# Reading the interface of a minibinder for an Activator of Hsp90 ATPase homologue

Target sequence: MTEPLVVRREVQIAAPPATVFAFLTDPEKIMSWMGAEAATEPRPGGLYLIKSVGRRNTARGEFREVIPVHRLAYSFGWEGGEEVPPGSSLIEIDLVDHDGGTLLRMTHSGLPNEGQCAAHARGWTHYLGRLAIAAAGGNPGPDQGAATADT

Starting binder, 81 residues: QELTEEEQLRRIEEAVVAGAREKLRRRLAAEGRFSEARLERYVAAFRRELAKMNPGESFFFYIGVLNDKVTLEEFRAFLRQ

The target is an Activator of Hsp90 ATPase homologue 1/2-like C-terminal domain-containing protein. No assay stands behind what follows: every structure and every effect on binding is a model's prediction.

The site on the target combines a strand residue, Trp78, with a helical stretch running through Ala118, Ala119, Arg122 and Tyr127. Nearby lie a loop carrying Arg56, an acidic loop carrying Glu79, Glu82 and Glu83, and a helical segment around Gln144. The binder meets this surface mainly through its first and third helices and the loops flanking the third. Each mutant is compared with the working design, the best sequence up to that point.

## I63P

The predicted binding outlook for I63P is negative. Ile63, in the binder's third helix, rests against target Trp78, and with proline there the model cannot place the binder with confidence. Proline lacks the backbone NH that a helix uses for hydrogen bonding, so it may distort the helix as well as remove a nonpolar contact. Ile63 stays.

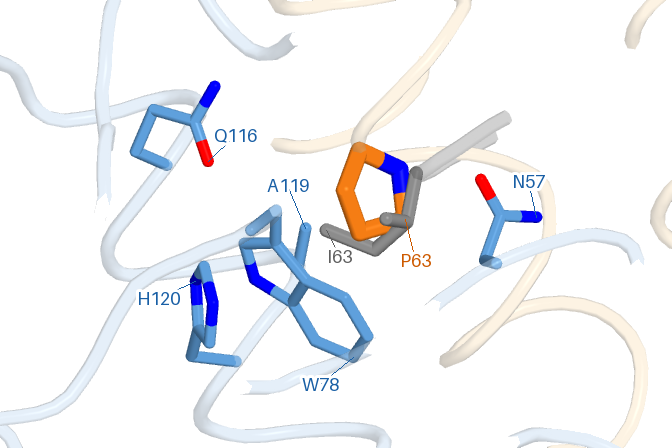
I63P near target Trp78 and His120, with the old side chain gray, the new one orange and target residues blue. Only one of the repeated predictions is pictured each time, with dashes for its possible hydrogen bonds; the discussion ignores those that don't recur across predictions.

## I63Q

Under I63Q, binding to the target is predicted to be worse, and again no reliable pose emerges. Glutamine is comfortable in helices, so backbone distortion is a poor explanation this time. More likely, its polar amide cannot replace the hydrocarbon that isoleucine lays against target Trp78. The starting sequence remains the working design.

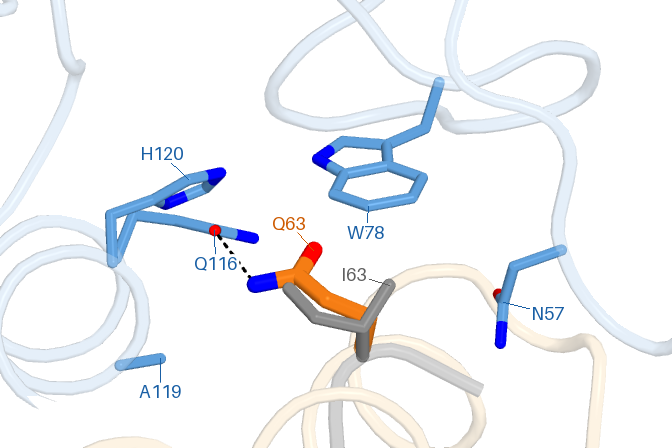
I63Q beside target Trp78, Ala119 and His120.

## F60Y

Given F60Y, modelled binding stays about level. Phe60, in the binder's third helix, sits against target Ser52, Asn57, Trp78 and Tyr127, and tyrosine keeps those neighbours. A hydrogen bond from its backbone to Asn57 disappears, while binder Val16 picks up target Ala119. The shared aromatic ring seems to do the work, with no evident benefit from the hydroxyl. Phe60 is retained.

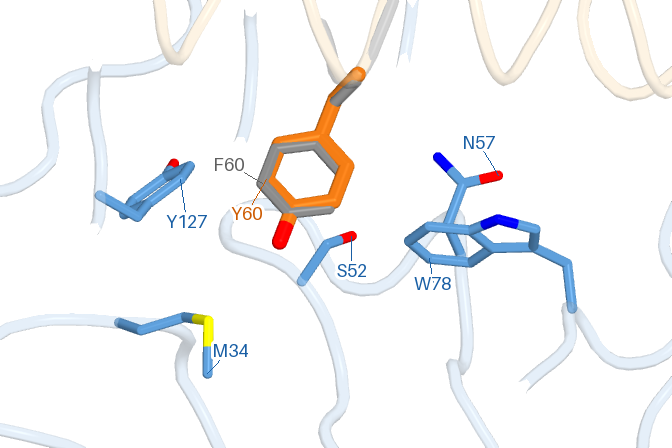
F60Y among target Ser52, Asn57, Trp78 and Tyr127.

## I12E

With I12E in place, the binder is predicted to outbind the working design. Ile12, in the first helix, lies against target Ala118 and Arg122. Glutamate keeps the Ala118 contact and forms a salt bridge with target Arg9, so an acid plausibly suits this arginine-flanked spot better than a hydrocarbon does.

Elsewhere, binder Val16 gains target Ala119, and binder Lys69 trades packing against target Arg56 for a hydrogen bond to the backbone of target Glu79. I12E is carried forward.

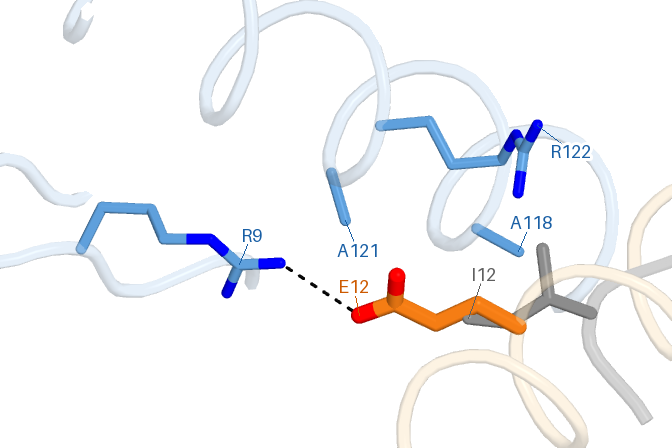
I12E with target Arg9, Ala118 and Arg122.

## K23R

Here K23R is examined, and predicted binding is greatly enhanced. Lys23, in the binder's first helix, pairs with target Glu82, whereas arginine bridges both Glu82 and Glu83. Its broad, positively charged guanidinium group probably spans the adjacent acids more easily in this setting.

The backbone of binder Leu9 also gains a hydrogen bond to target Arg122, and binder Ile63 and Val70 gain contact with target His120 and Arg56, respectively. The working design now carries I12E+K23R.

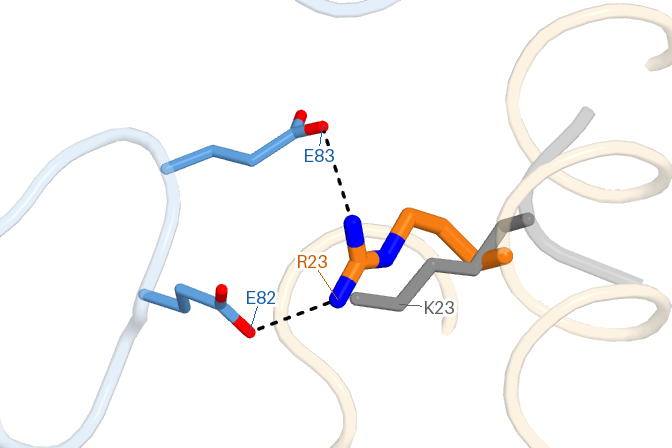
K23R beside target Glu82 and Glu83.

## L9F+V16K+I63T+L66F

For L9F+V16K+I63T+L66F, the computed outlook is strongly negative. In the working design, Leu9 bonds through its backbone to target Arg122, Val16 covers target Ala118 and Ala119, Ile63 meets target Trp78 and His120, and Leu66 touches target Gln116.

The mutant has no trustworthy pose to compare. A charge facing the alanines and a smaller, more polar residue at position 63 are both reasonable suspects, but their effects cannot be separated from the rest. None of the edits is kept.

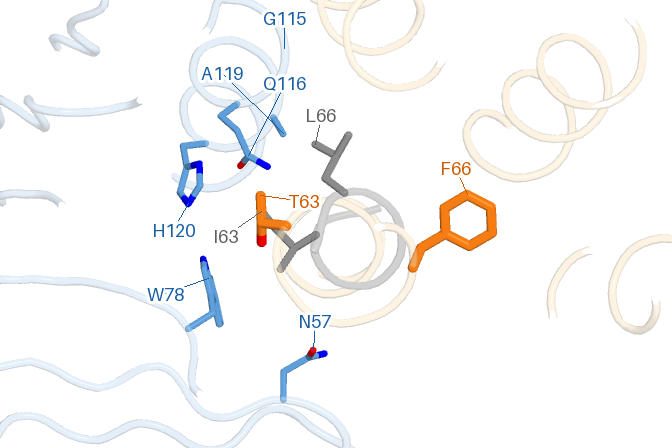
I63T and L66F near target Trp78, Gln116 and His120.

## R23V

Under R23V, binding is expected to be far worse. Valine is short and uncharged: it gives up the salt bridges to target Glu82 and Glu83 and finds no lasting partner. Binder Asn67 and Asp68 make new contacts with the same acidic loop, apparently without making up the loss, and binder Val70 leaves target Arg56. Arg23 stays.

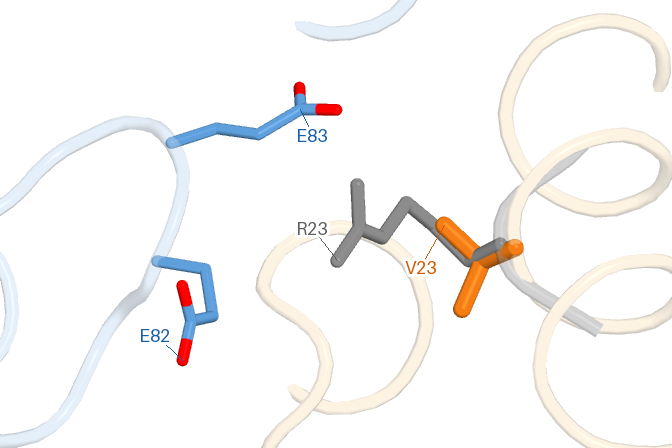
R23V with target Glu82 and Glu83.

## N67E

Predicted binding drops with N67E. Asn67, at the end of the binder's third helix, touches target Trp78 and Gly81. Glutamate keeps both and adds hydrogen bonds to target Gln116 and to the backbone of Glu82, Glu83 and Val84.

It also brings a negative charge close to target Glu83. Repulsion, along with the cost of stripping water from a carboxylate, may outweigh the new bonds, a reminder that a busier interface need not be a better one. The edit is set aside.

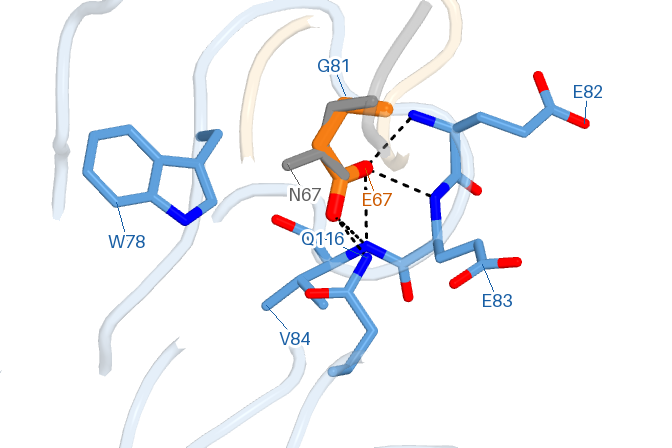
N67E beside target Trp78, Gln116 and the loop from Gly81 to Val84.

## Y62D

With Y62D in place, the binder is predicted to fall far short of the working design. Tyr62, in the third helix, lies on target Ala119 and hydrogen-bonds to its backbone, while the much smaller aspartate only grazes it. The binder shifts, and its Leu9, Phe60 and Val70 lose contacts with target Arg122, Asn57 and Arg56, respectively. In this sequence the ring seems to help seat the helix, and Tyr62 is retained.

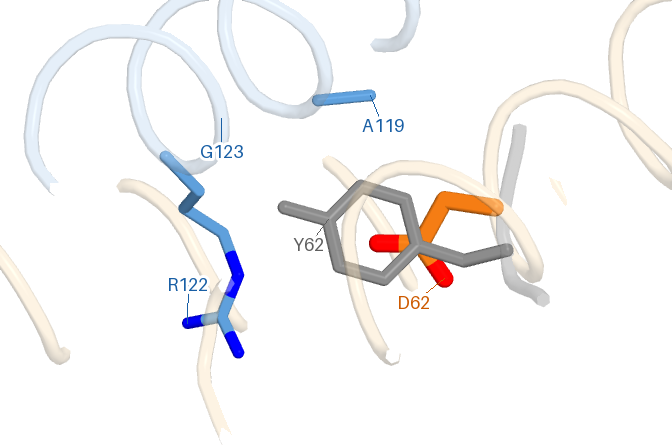
Y62D near target Ala119, Arg122 and Gly123.

## E12S+P55V+E57F+N67F

The next mutant is E12S+P55V+E57F+N67F, and its modelled binding is sharply diminished. Serine cannot reproduce the salt bridge from binder Glu12 to target Arg9. The other edits alter third-helix contacts: Pro55 with target His126, Glu57 with target Gln144, and Asn67 with target Trp78 and Gly81. Without a dependable pose, the loss cannot be traced to any one change. The working design is unchanged.

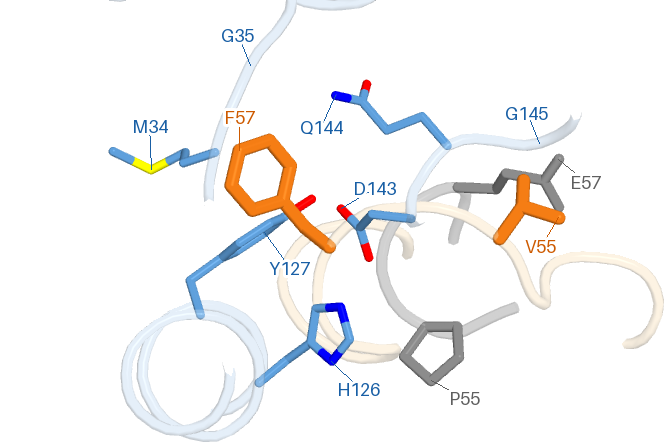
E57F and P55V, laid onto the earlier design's pose, near target His126, Tyr127 and Gln144.

## R23M

The predicted outlook for R23M is strongly negative. Methionine is long and flexible but neutral, and it merely brushes target Glu83, with no salt bridge. New hydrogen bonds from binder Leu66 and Asn67 do not appear to compensate. Read alongside valine, this suggests that position 23 needs positive charge as well as reach. Arg23 stays.

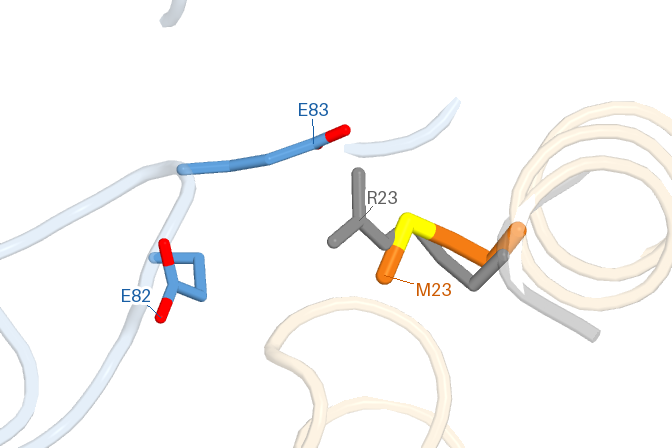
R23M beside target Glu82 and Glu83.

## V16Q+E57F+I63M+K69N

Under V16Q+E57F+I63M+K69N, computed binding is far worse, and the binder's placement becomes uncertain. The edits put an amide opposite target Ala118 and Ala119, a ring by target Gln144, and a more flexible side chain by target Trp78. They also shorten and neutralize binder Lys69, a loop residue that touches target Arg56 and Gly80 and bonds to the Glu79 backbone. Any of these could contribute, and none is adopted.

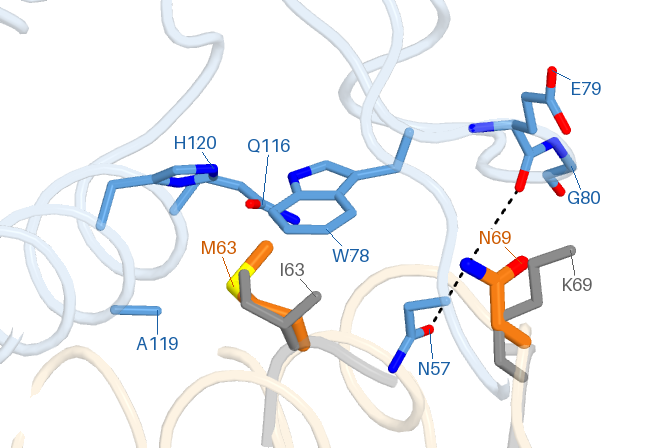
K69N and I63M near target Trp78, Glu79, Gly80 and His120.

## R23K+S58Q+Y62D+D68G

Given R23K+S58Q+Y62D+D68G, predicted binding rises. In the binder's third helix, Ser58 has no regular partner, but Gln58 hydrogen-bonds to target Arg122. Asp62 gives up tyrosine's hold on target Ala119 and forms a salt bridge with that same arginine. In the following binder loop, Gly68 removes an acid that sat close to target Glu82. Lys23 now reaches both target Glu82 and Glu83, so arginine is not the only way to span them.

Elsewhere, binder Phe59 regains target Ala119 and His120, and binder Asn54 gains a hydrogen bond to target Gln144, while the backbone hydrogen bonds of binder Leu9 and Phe60 are lost.

Y62D alone is strongly disfavoured, so its company matters. Perhaps Gln58 helps position target Arg122 for the aspartate, or perhaps relief of repulsion at position 68 pays for the missing ring. No single edit can take the credit, and all four enter the working design.

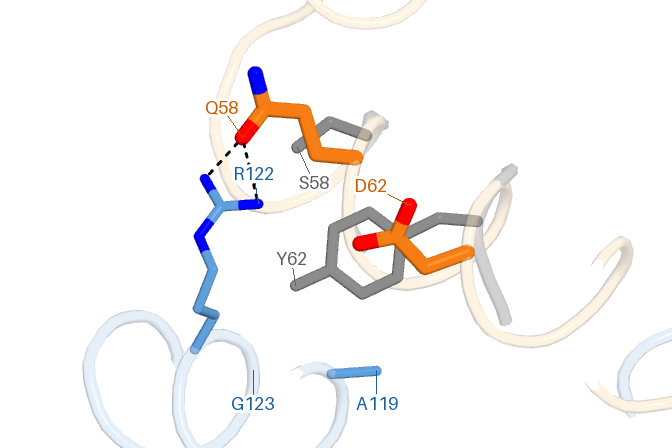
Y62D and S58Q with target Ala119, Arg122 and Gly123.

## V16I+Q58R+N67E+K69D

With V16I+Q58R+N67E+K69D, the binder is expected to underperform the working design by a wide margin. No convincing pose is found, so the earlier contacts are the only guide. Arg58 would face a like charge in target Arg122. Binder Asn67 and Lys69 both hydrogen-bond to the backbone of the target's acidic loop, where acids could be repelled, and Ile16 adds bulk against target Ala118 and Ala119. Charge mismatch is a plausible but unproven cause. The edits are dropped.

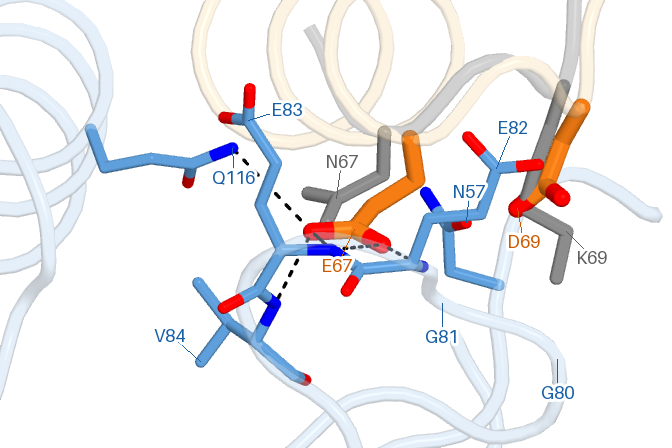
N67E and K69D beside the target loop from Gly80 to Val84.

## L66V

Here the edit is L66V, which greatly diminishes predicted binding. Leu66, in the binder's third helix, covers target Gly115 and Gln116, while valine reaches only Gln116. That small change hardly explains so large an effect. Valine also branches close to the backbone and favours helices less than leucine does, which may add to the cost. Leu66 stays.

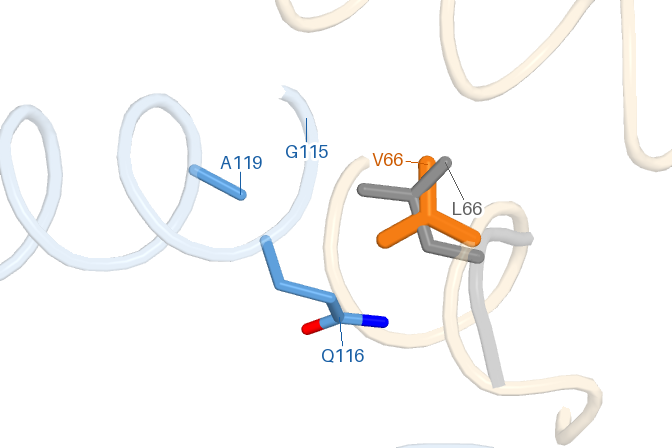
L66V near target Gly115, Gln116 and Ala119.

## N54Q

For N54Q, the modelled binding outlook is strongly negative. Asn54, in the loop before the binder's third helix, hydrogen-bonds to target Gln144. Glutamine offers the same amide on a chain one carbon longer, yet scarcely meets that residue. The extra length probably carries the amide out of bonding position. Asn54 is retained.

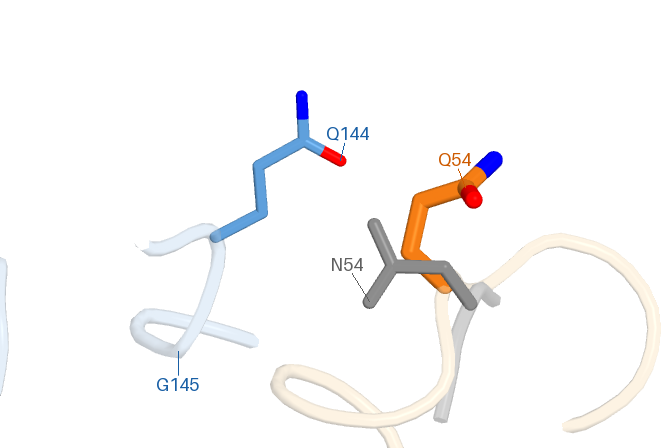
N54Q beside target Gln144 and Gly145.

## The resulting design: I12E+S58Q+Y62D+D68G

The best design overall is: QELTEEEQLRREEEAVVAGAREKLRRRLAAEGRFSEARLERYVAAFRRELAKMNPGEQFFFDIGVLNGKVTLEEFRAFLRQ

It is predicted to bind far better than the start, and its interface is modelled with confidence. Position 23 has returned to its original lysine.

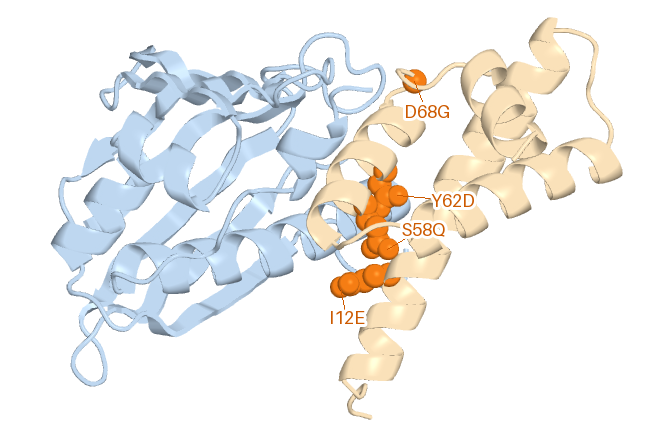
The whole final complex, with the target pale blue, the binder pale orange and side chains that differ from the start as orange spheres.

## What this target wants from a binder

The predictions favour a nonpolar centre on the binder's third helix, with Phe59, Phe60 and Ile63 gathered around target Trp78. Position 60 accepts tyrosine, while position 63 prefers isoleucine to proline or glutamine, and position 66 prefers leucine to valine. Binder Val16 and Pro55 add packing against the target helix, although neither is tested alone, and Phe59 is never varied.

Around that centre, they favour complementary charges: an acid at binder position 12 for target Arg9, and lysine or arginine at 23 for target Glu82 and Glu83. Binder Gln58 and Asp62 engage target Arg122, but are supported only as part of a set with Lys23 and Gly68. Asparagine suits position 54, opposite target Gln144, and binder Asn67 and Lys69 hold the backbone of the acidic loop.

The changes to avoid, by these predictions, are a neutral residue at 23, an acid at 67, aspartate at 62 on its own, and seemingly mild changes in side-chain length at 54 and 66.